Mutating a minibinder against a DUF488 protein

The target was a DUF488 domain-containing protein from Selenomonas montiformis, and the sequence used may represent a single domain of it.

Target sequence: MQHIFLLSAYEITAAAFFQKLKQERTDLVLDIRLNNTSQLCGFTKEKDLSFFVSQLTGAAYIHDLDFAPTKQLLDGYIKEHLPWNEYATAYLKLLNQRHGERLWEERYKKYGSVCLLGTETKKRRSHNEVLLDVLQNGF

Starting minibinder, 74 residues: MEKMIEHFLSRAANEKERRLVARGVDALRAGGSPEEKARLPRQMVDPGDPEERETYYLLENLVEAYDAVEVLES

This is the structural model for those sequences.
Amino acid sequence: MQHIFLLSAYEITAAAFFQKLKQERTDLVLDIRLNNTSQLCGFTKEKDLSFFVSQLTGAAYIHDLDFAPTKQLLDGYIKEHLPWNEYATAYLKLLNQRHGERLWEERYKKYGSVCLLGTETKKRRSHNEVLLDVLQNGF
Amino acid sequence: MEKMIEHFLSRAANEKERRLVARGVDALRAGGSPEEKARLPRQMVDPGDPEERETYYLLENLVEAYDAVEVLES
């Protein structure tokens, strides 16, 4: 059985982020953010994060847009204040339309410890929580 | 640490930016309080200047990564 846990790119220092990865004996950081190249990503900007994950922890890093929300769905949640339950339901529907269960089995089942990198803040939940739930409880 | 520094030097878009990264590394190696280190990027470049904004963010990331490596190696 895989060990799967969540981290957020927000509200965390680089030191704490990599310490958590080491504590969890992480094999893969799976980045499922729609946007990870903005300067506002800081140390979690893809080119930097990819390098740091490898060098500081030895884990693999993969950015997979098949598990990210669409721009339209994310904008609905962030800018238009779509309620969490509606966002989560729509994201799950998107996962199923993309054959998420099969994609996960084919791509990531081989990893023992997986970090799902999302965008949770004190005020906002993130789609990586929805993915974790269906991976643990069934699609 | 040395691979981290090489990474940031390679991320520099041009020679001016590479020299600023190198100066940032020298300042970080010299030590200082966390507050002094956090101020380094704004002391070196102006984030309000569009031509310096990208370099500002690169230097901020350098400072954060340097701290992370120091913490993990302690």
């Amino acid at each position: 059985m895989q060990h799967i846990f969540l981290l957020s790119a927000y509200e965390i220092t680089a030191a704490a982020f990599f310490q958590k990865l080491k504590q969890e004996r992480t094999d893969l950081v799976l980045d499922i953010r729609l946007n990870n190249t903005s300067q506002l990503c800081g140390f979690t900007k893809e080119k930097d994060l990819s390098f740091f994950v490898s060098q500081l922890t030895g884990a693999a890093y993969i950015h997979d847009l098949d598990f990210a929300p669409t721009k339209q769905l994310l904008d609905g949640y962030i800018k238009e204040h779509l309620p969490w339950n509606e966002y989560a339901t729509a994201y799950l529907k998107l996962l199923n339309q993309r054959h998420g269960e099969r994609l996960w089995e084919e791509r990531y089942k081989k990893y023992g410890s997986v970090c799902l990198l999302g965008t949770e803040t004190k005020k906002r939940r993130s789609h990586n929580e929805v993915l974790l739930d269906v991976l643990q409880n069934g699609f | 640490m040395e691979k981290m520094i090489e990474h940031f030097l390679s991320r520099a878009a041009n020679e001016k930016e590479r020299r600023l990264v190198a100066r940032g590394v020298d300042a970080l190696r010299a030590g200082g309080s966390p507050e002094e280190k956090a101020r380094l990027p704004r002391q070196m470049v102006d984030p309000g200047d569009p031509e310096e904004r990208e370099t500002y963010y690169l230097l901020e990331n350098l400072v954060e990564a340097y701290d992370a490596v120091e913490v993990l190696e302690s």

The site on the target combined nonpolar residues (A14, A15, F18, F51, F52, L56) with polar ones such as Q19, Q39 and D48, and a loop carrying G42 and F43. The binder faced it with helix 1 and helix 4. Each variant was made from the best design so far, the working design, and compared with it. All structures and outcomes here were predicted by computation, and none was checked in the laboratory.

1. The mutations N61→F and E64→D both fell in helix 4. N61 had hydrogen-bonded to target D48 and the backbone of G42 and F43, while E64 had bonded to the A14 backbone and rested against A14 and F43. The variant ranked lower than the start. D64 kept the A14 contacts but lost F43, and F61 only grazed G42. Phenylalanine cannot reproduce an amide's hydrogen bonds, a plausible cause, although the mutations were not separated.

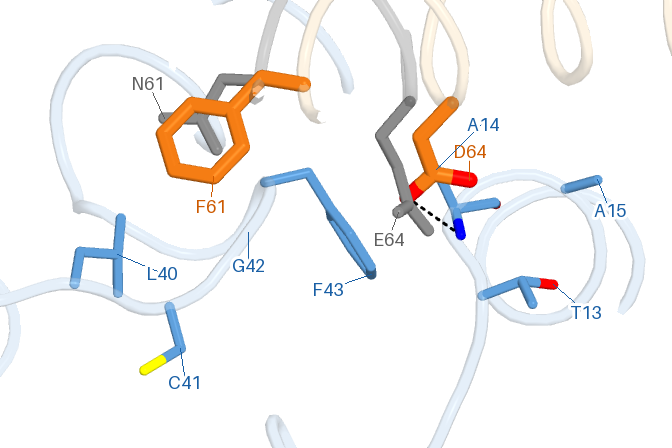
N61→F and E64→D near target A14, G42 and F43, with old side chains in gray, new ones in orange and target residues in blue. Dashes in these pictures mark polar contacts in a single prediction; the discussion ignores those that don't recur across predictions.

2. R11→K in helix 1 was paired with L72→F in helix 4. R11 had formed a salt bridge with target D48, close to the positive K45 and K47; L72 had touched target F18, Q19 and L56. The predicted effect was strongly negative, and no reliable binding pose emerged. Lysine's shorter reach or phenylalanine's bulk could have been responsible.

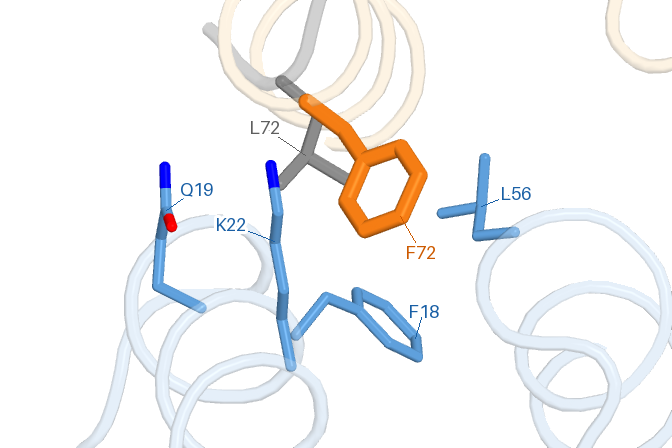
L72→F beside target F18, Q19, K22 and L56.

3. H7→D and R11→N changed the helix 1 partners of target D48. H7 had hydrogen-bonded to it while touching target F51, and R11 had supplied the salt bridge. This pair was predicted to be severely damaging, leaving the binder's placement uncertain. Removing a positive charge and adding a negative one beside D48 probably turned attraction into repulsion.

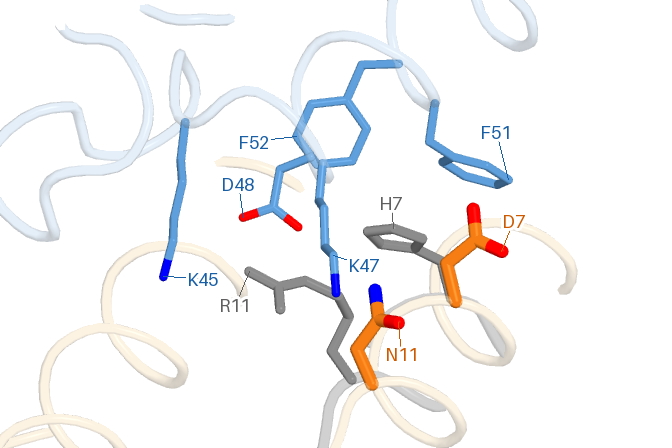
H7→D and R11→N laid onto the earlier design's pose, near target K47, D48 and F51.

4. A65→E replaced a small helix 4 side chain that lay against target F52. The mutation was computed to be favorable and entered the working design. E65 still touched F52, while binder V69 gained contact with target L56 and binder L72 with target K22; binder N61 lost its hydrogen bond to G42. Glutamate's longer side chain may have settled the helix into a better packing position.

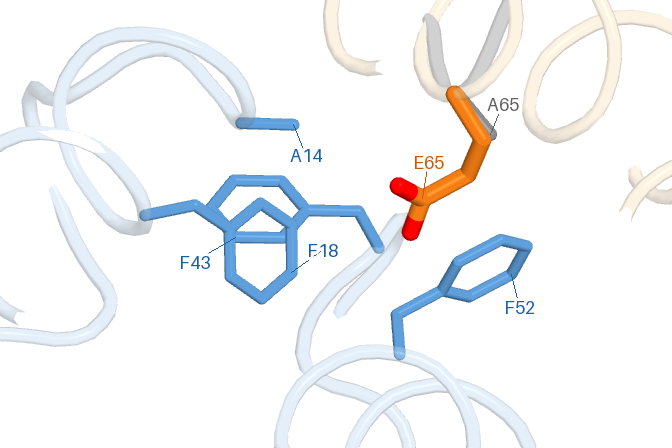
A65→E among target A14, F18, F43 and F52.

5. E64→R reversed the charge of the binder residue that bonded to the backbone of target A14 and touched F43. The variant ranked far lower, with no dependable pose. A14 lay at the start of a target helix, where exposed backbone NH groups generally welcome a carboxylate, and arginine probably could not take over that role.

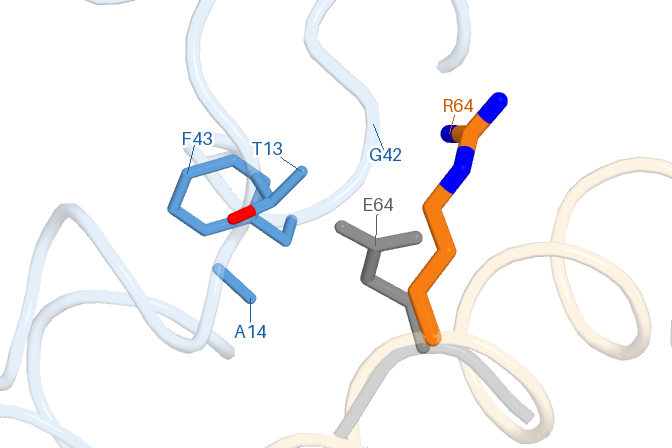
E64→R near target T13, A14, G42 and F43.

6. E65→R put a positive charge at the helix 4 position resting on target F52. It was computed to be highly unfavorable, and the binder could not be placed with any certainty. Since both alanine and glutamate had fitted here, arginine's length or charge was the likely obstacle.

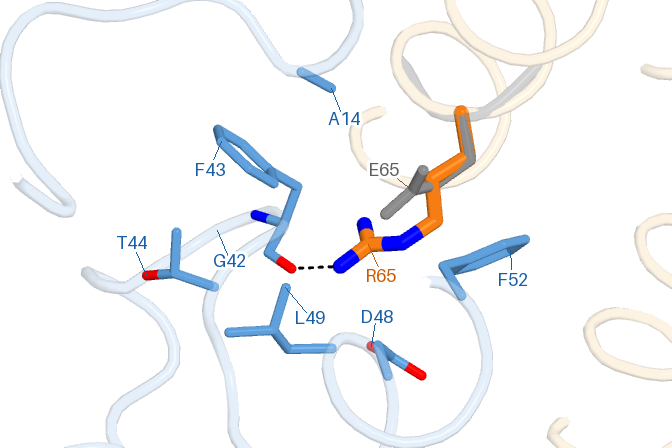
E65→R with target F43, D48, L49 and F52.

7. F8→H altered a helix 1 contact with target F52, and A68→G removed a helix 4 methyl group nestled against target A14, A15 and F18. Their predicted effect was sharply negative. No trustworthy pose remained to inspect, but both mutations reduced nonpolar surface, and glycine may also have loosened the helix.

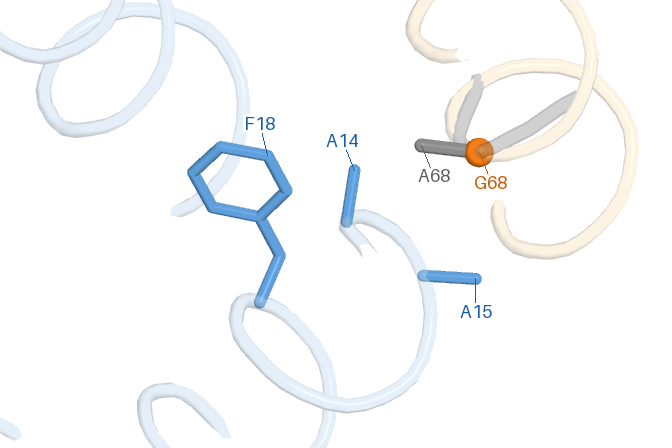
A68→G laid onto the earlier design's pose, facing target A14, A15 and F18.

8. K3→S shortened a helix 1 residue that had only brushed target F51 and Q55, while E65→A restored the original side chain against target F52. The combination ranked lower. S3 hydrogen-bonded to Q55 and A65 still touched F52, but binder N61 lost its bond to target D48 and binder L72 its contact with target K22. Undoing the gain of variant 4 was the simplest explanation, though serine may have contributed.

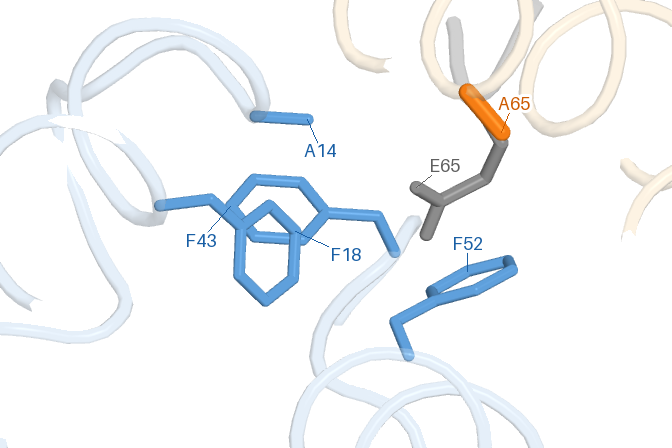
E65→A alongside target A14, F18, F43 and F52.

9. V69→F enlarged a helix 4 residue that leaned on target L56. The mutation was predicted to be very damaging. F69 reached both F52 and L56 of the target, while binder L72 lost touch with target K22. These contacts did not explain so large a drop, although the ring may have crowded its neighbors.

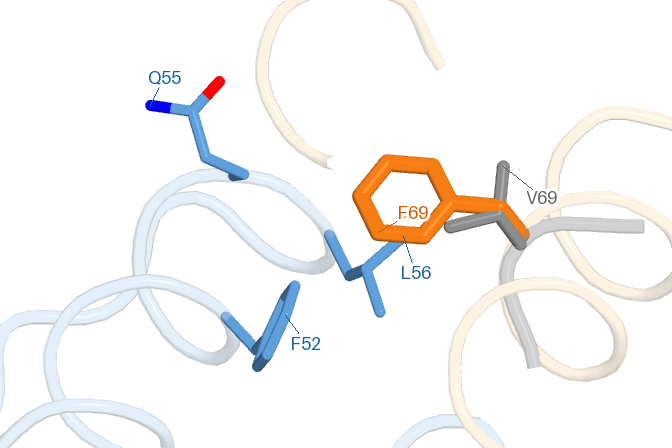
V69→F next to target F52, Q55 and L56.

10. N61→E and L72→F were combined in helix 4. In the working design, N61 hydrogen-bonded to target D48, and L72 lay against target F18, K22 and L56. This variant ranked far lower and had no well-defined pose. E61 may have been repelled by D48, but F72, also present in variant 2, remained a suspect too.

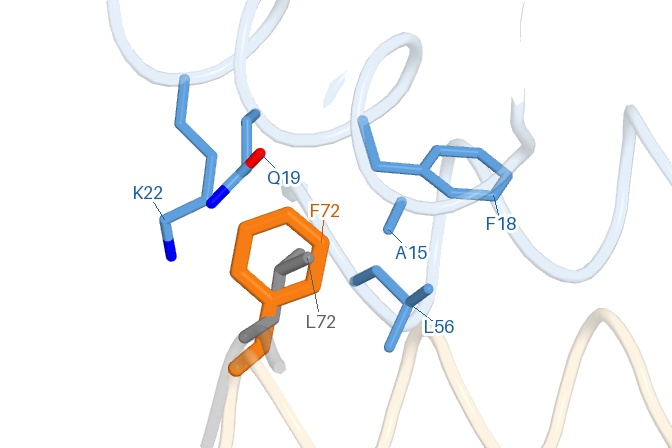
L72→F laid onto the earlier design's pose, near target F18, K22 and L56.

11. N61→Y, on its own, replaced the binder amide bonded to target D48 with a large aromatic side chain. The predicted effect was strongly negative, and the arrangement of the complex became uncertain. Together with variants 1 and 10, this suggested that the space beside the target loop suited a compact, neutral polar residue.

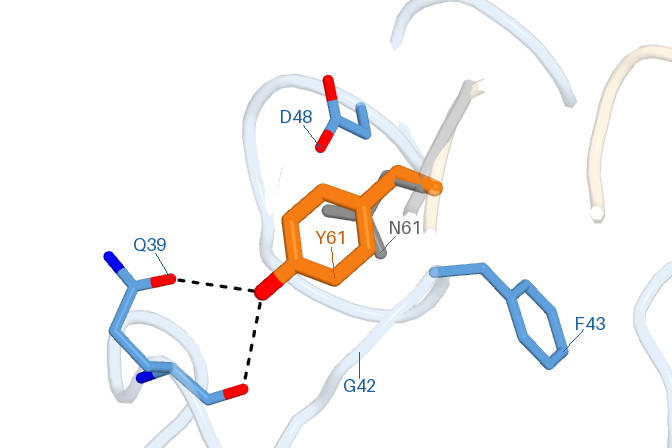
N61→Y beside target Q39, G42, F43 and D48.

12. V71→L and L72→M changed neighbors near the end of helix 4, where V71 had touched target A15 and L72 had touched target F18, K22 and L56. The pair was computed to be unfavorable. L71 traded A15 for target Q19, M72 kept leucine's partners and added Q19, and binder V69 reached target F52. Losing the A15 contact may have outweighed these additions.

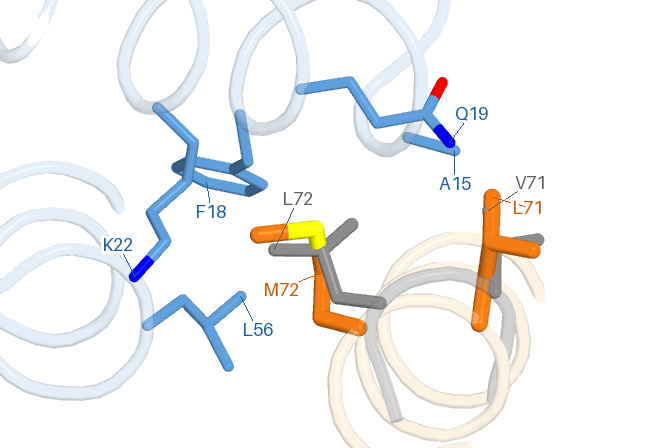
V71→L and L72→M with target A15, F18, Q19, K22 and L56.

13. K3→M removed a charge from the helix 1 position that skimmed target F51 and Q55. It was predicted to be tolerated, ranking about the same, and the working design kept lysine. Methionine made equally faint contact, which probably explained why its extra hydrophobicity brought nothing.

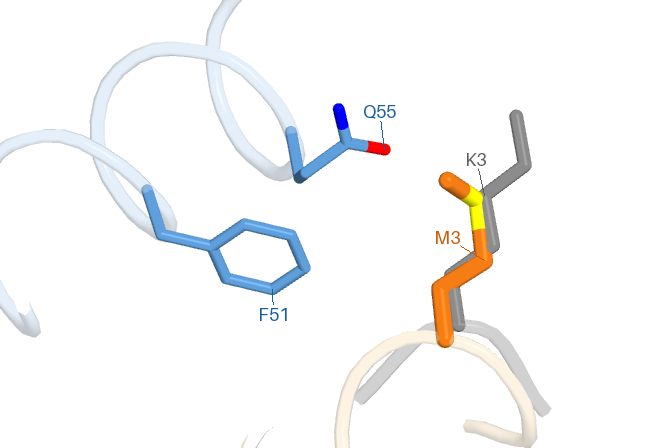
K3→M near target F51 and Q55.

14. F8→Q replaced the helix 1 ring lying on target F52, and E54→M replaced a helix 4 residue hydrogen-bonded to target Q39. The predicted effect was negative. Q8 scarcely reached target D48 and F52, and M54 touched Q39 without the bond. Among other shifts, binder N61 lost its bond to D48, and binder E65 came near that like charge. Weaker aromatic packing, lost hydrogen bonds or both could have been to blame.

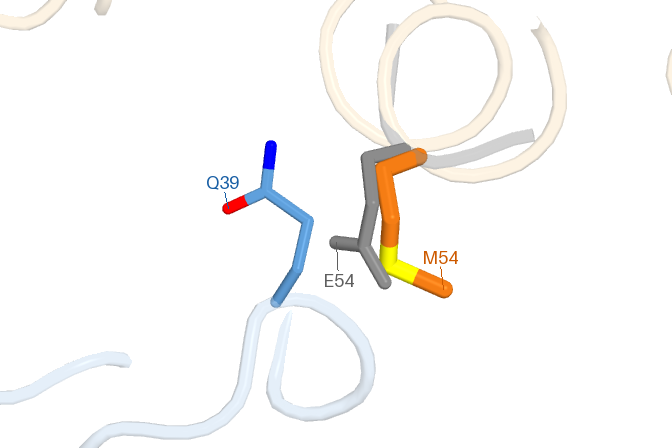
E54→M beside target Q39, with the old binder laid onto the new pose.

15. R11→P and E65→P replaced the binder's salt bridge to target D48 and a contact with target F52. The variant was computed to be highly unfavorable and yielded no credible pose. Proline lacks the backbone NH that a helix relies on, so both contact helices may have been distorted.

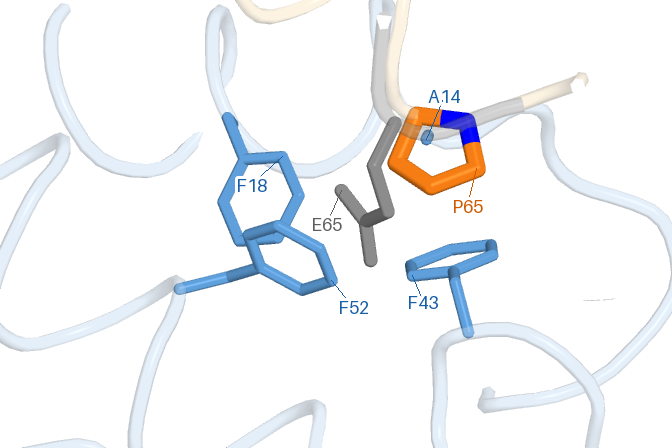
E65→P among target A14, F18, F43 and F52.

16. E64→D was combined with L72→M. E64 had bonded to the backbone of target A14 and touched A14 and F43; L72 had met target F18, K22 and L56. The variant ranked higher and became the working design, with E65 retained. D64 preserved the backbone bond, and M72 added target Q19. Binder M4 gained packing against target F51, Q55 and L56, while binder R11 drew away from target K45 and K47, so better packing and less repulsion may both have helped. Neither mutation was tried alone, but the result hinted that their partners in variants 1 and 12 had caused those setbacks.

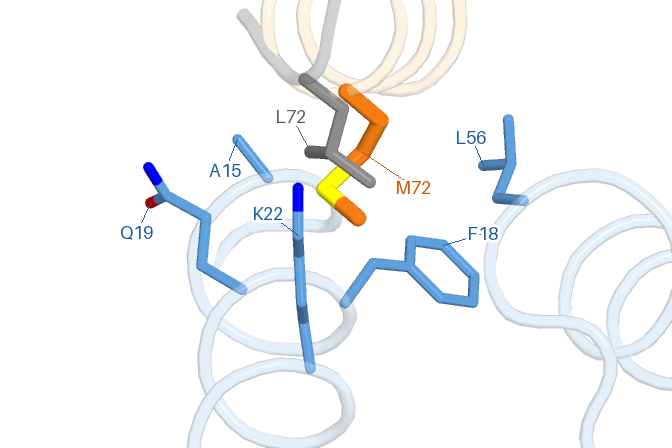
L72→M facing target F18, Q19, K22 and L56.

17. Y57→M and L58→I changed helix 4 residues in only glancing contact with target Q39. The predicted effect was roughly neutral, and neither mutation was kept. Both new side chains stayed at the fringe of Q39, with M57 also brushing target L40, and binder N61 gained a bond to the target F43 backbone. These positions seemed too peripheral to matter much.

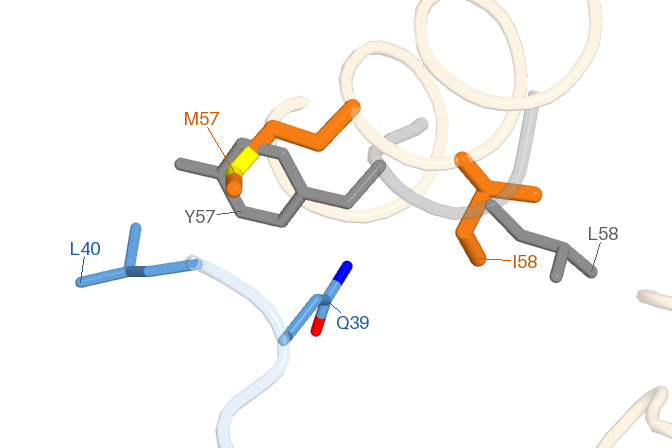
Y57→M and L58→I near target Q39 and L40.

18. M4→F and H7→Y placed larger aromatic side chains on helix 1. M4 had lain against target F51, F52, Q55 and L56, while H7 had bonded to target D48 and touched F51 and F52. The pair was predicted to be advantageous and joined the working design. F4 kept methionine's partners, Y7 kept histidine's contacts while also packing against D48, and binder K3 now touched and hydrogen-bonded to target Q55. The rings probably covered the target's aromatic patch more fully, though their separate contributions were unknown.

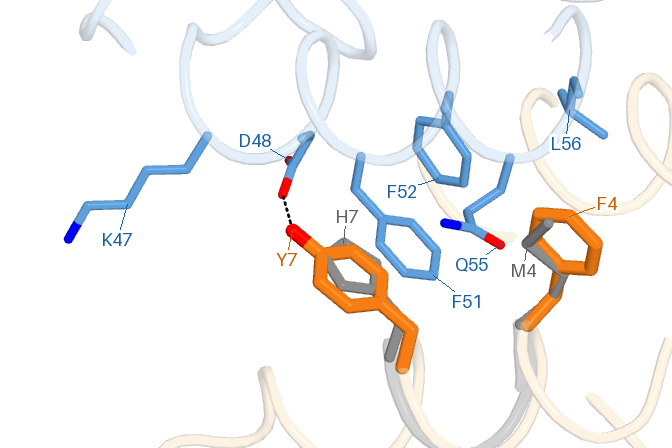
M4→F and H7→Y with target D48, F51, F52, Q55 and L56.

Variant 18 was the best design overall, carrying M4→F, H7→Y, E64→D, A65→E and L72→M. It ranked far higher than the start, and its interface was predicted with confidence.

Final sequence: MEKFIEYFLSRAANEKERRLVARGVDALRAGGSPEEKARLPRQMVDPGDPEERETYYLLENLVDEYDAVEVMES

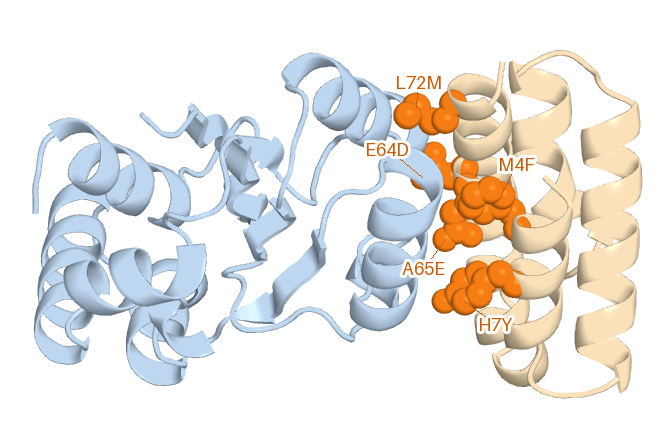
The final complex, with the target in pale blue, the binder in pale orange and side chains that differ from the start as orange spheres.

On helix 1, the predictions favored aromatic residues at positions 4, 7 and 8 over the target's F51, F52 and L56 patch. They also favored meeting target D48 with a hydrogen-bond donor at position 7 and arginine at 11, although these positions were only ever changed in pairs of mutations.

On helix 4, they favored asparagine at 61 beside the target loop and an acidic residue at 64 to accept a hydrogen bond from the target A14 backbone. Glutamate did best of the residues tried at 65, packing against target F43 and F52 despite the nearby charge of D48. The best design kept alanine at 68 and valine at 71 against the target helix bearing A14 and A15, with a flexible methionine at 72 reaching target F18, Q19, K22 and L56.

The predictions disfavored aromatic rings at binder positions 61 and 69 and arginine at 64 or 65. Variants that included phenylalanine at 72, an acid at 7 or 61, or proline or glycine within the contact helices also ranked far lower, though none of those mutations was isolated.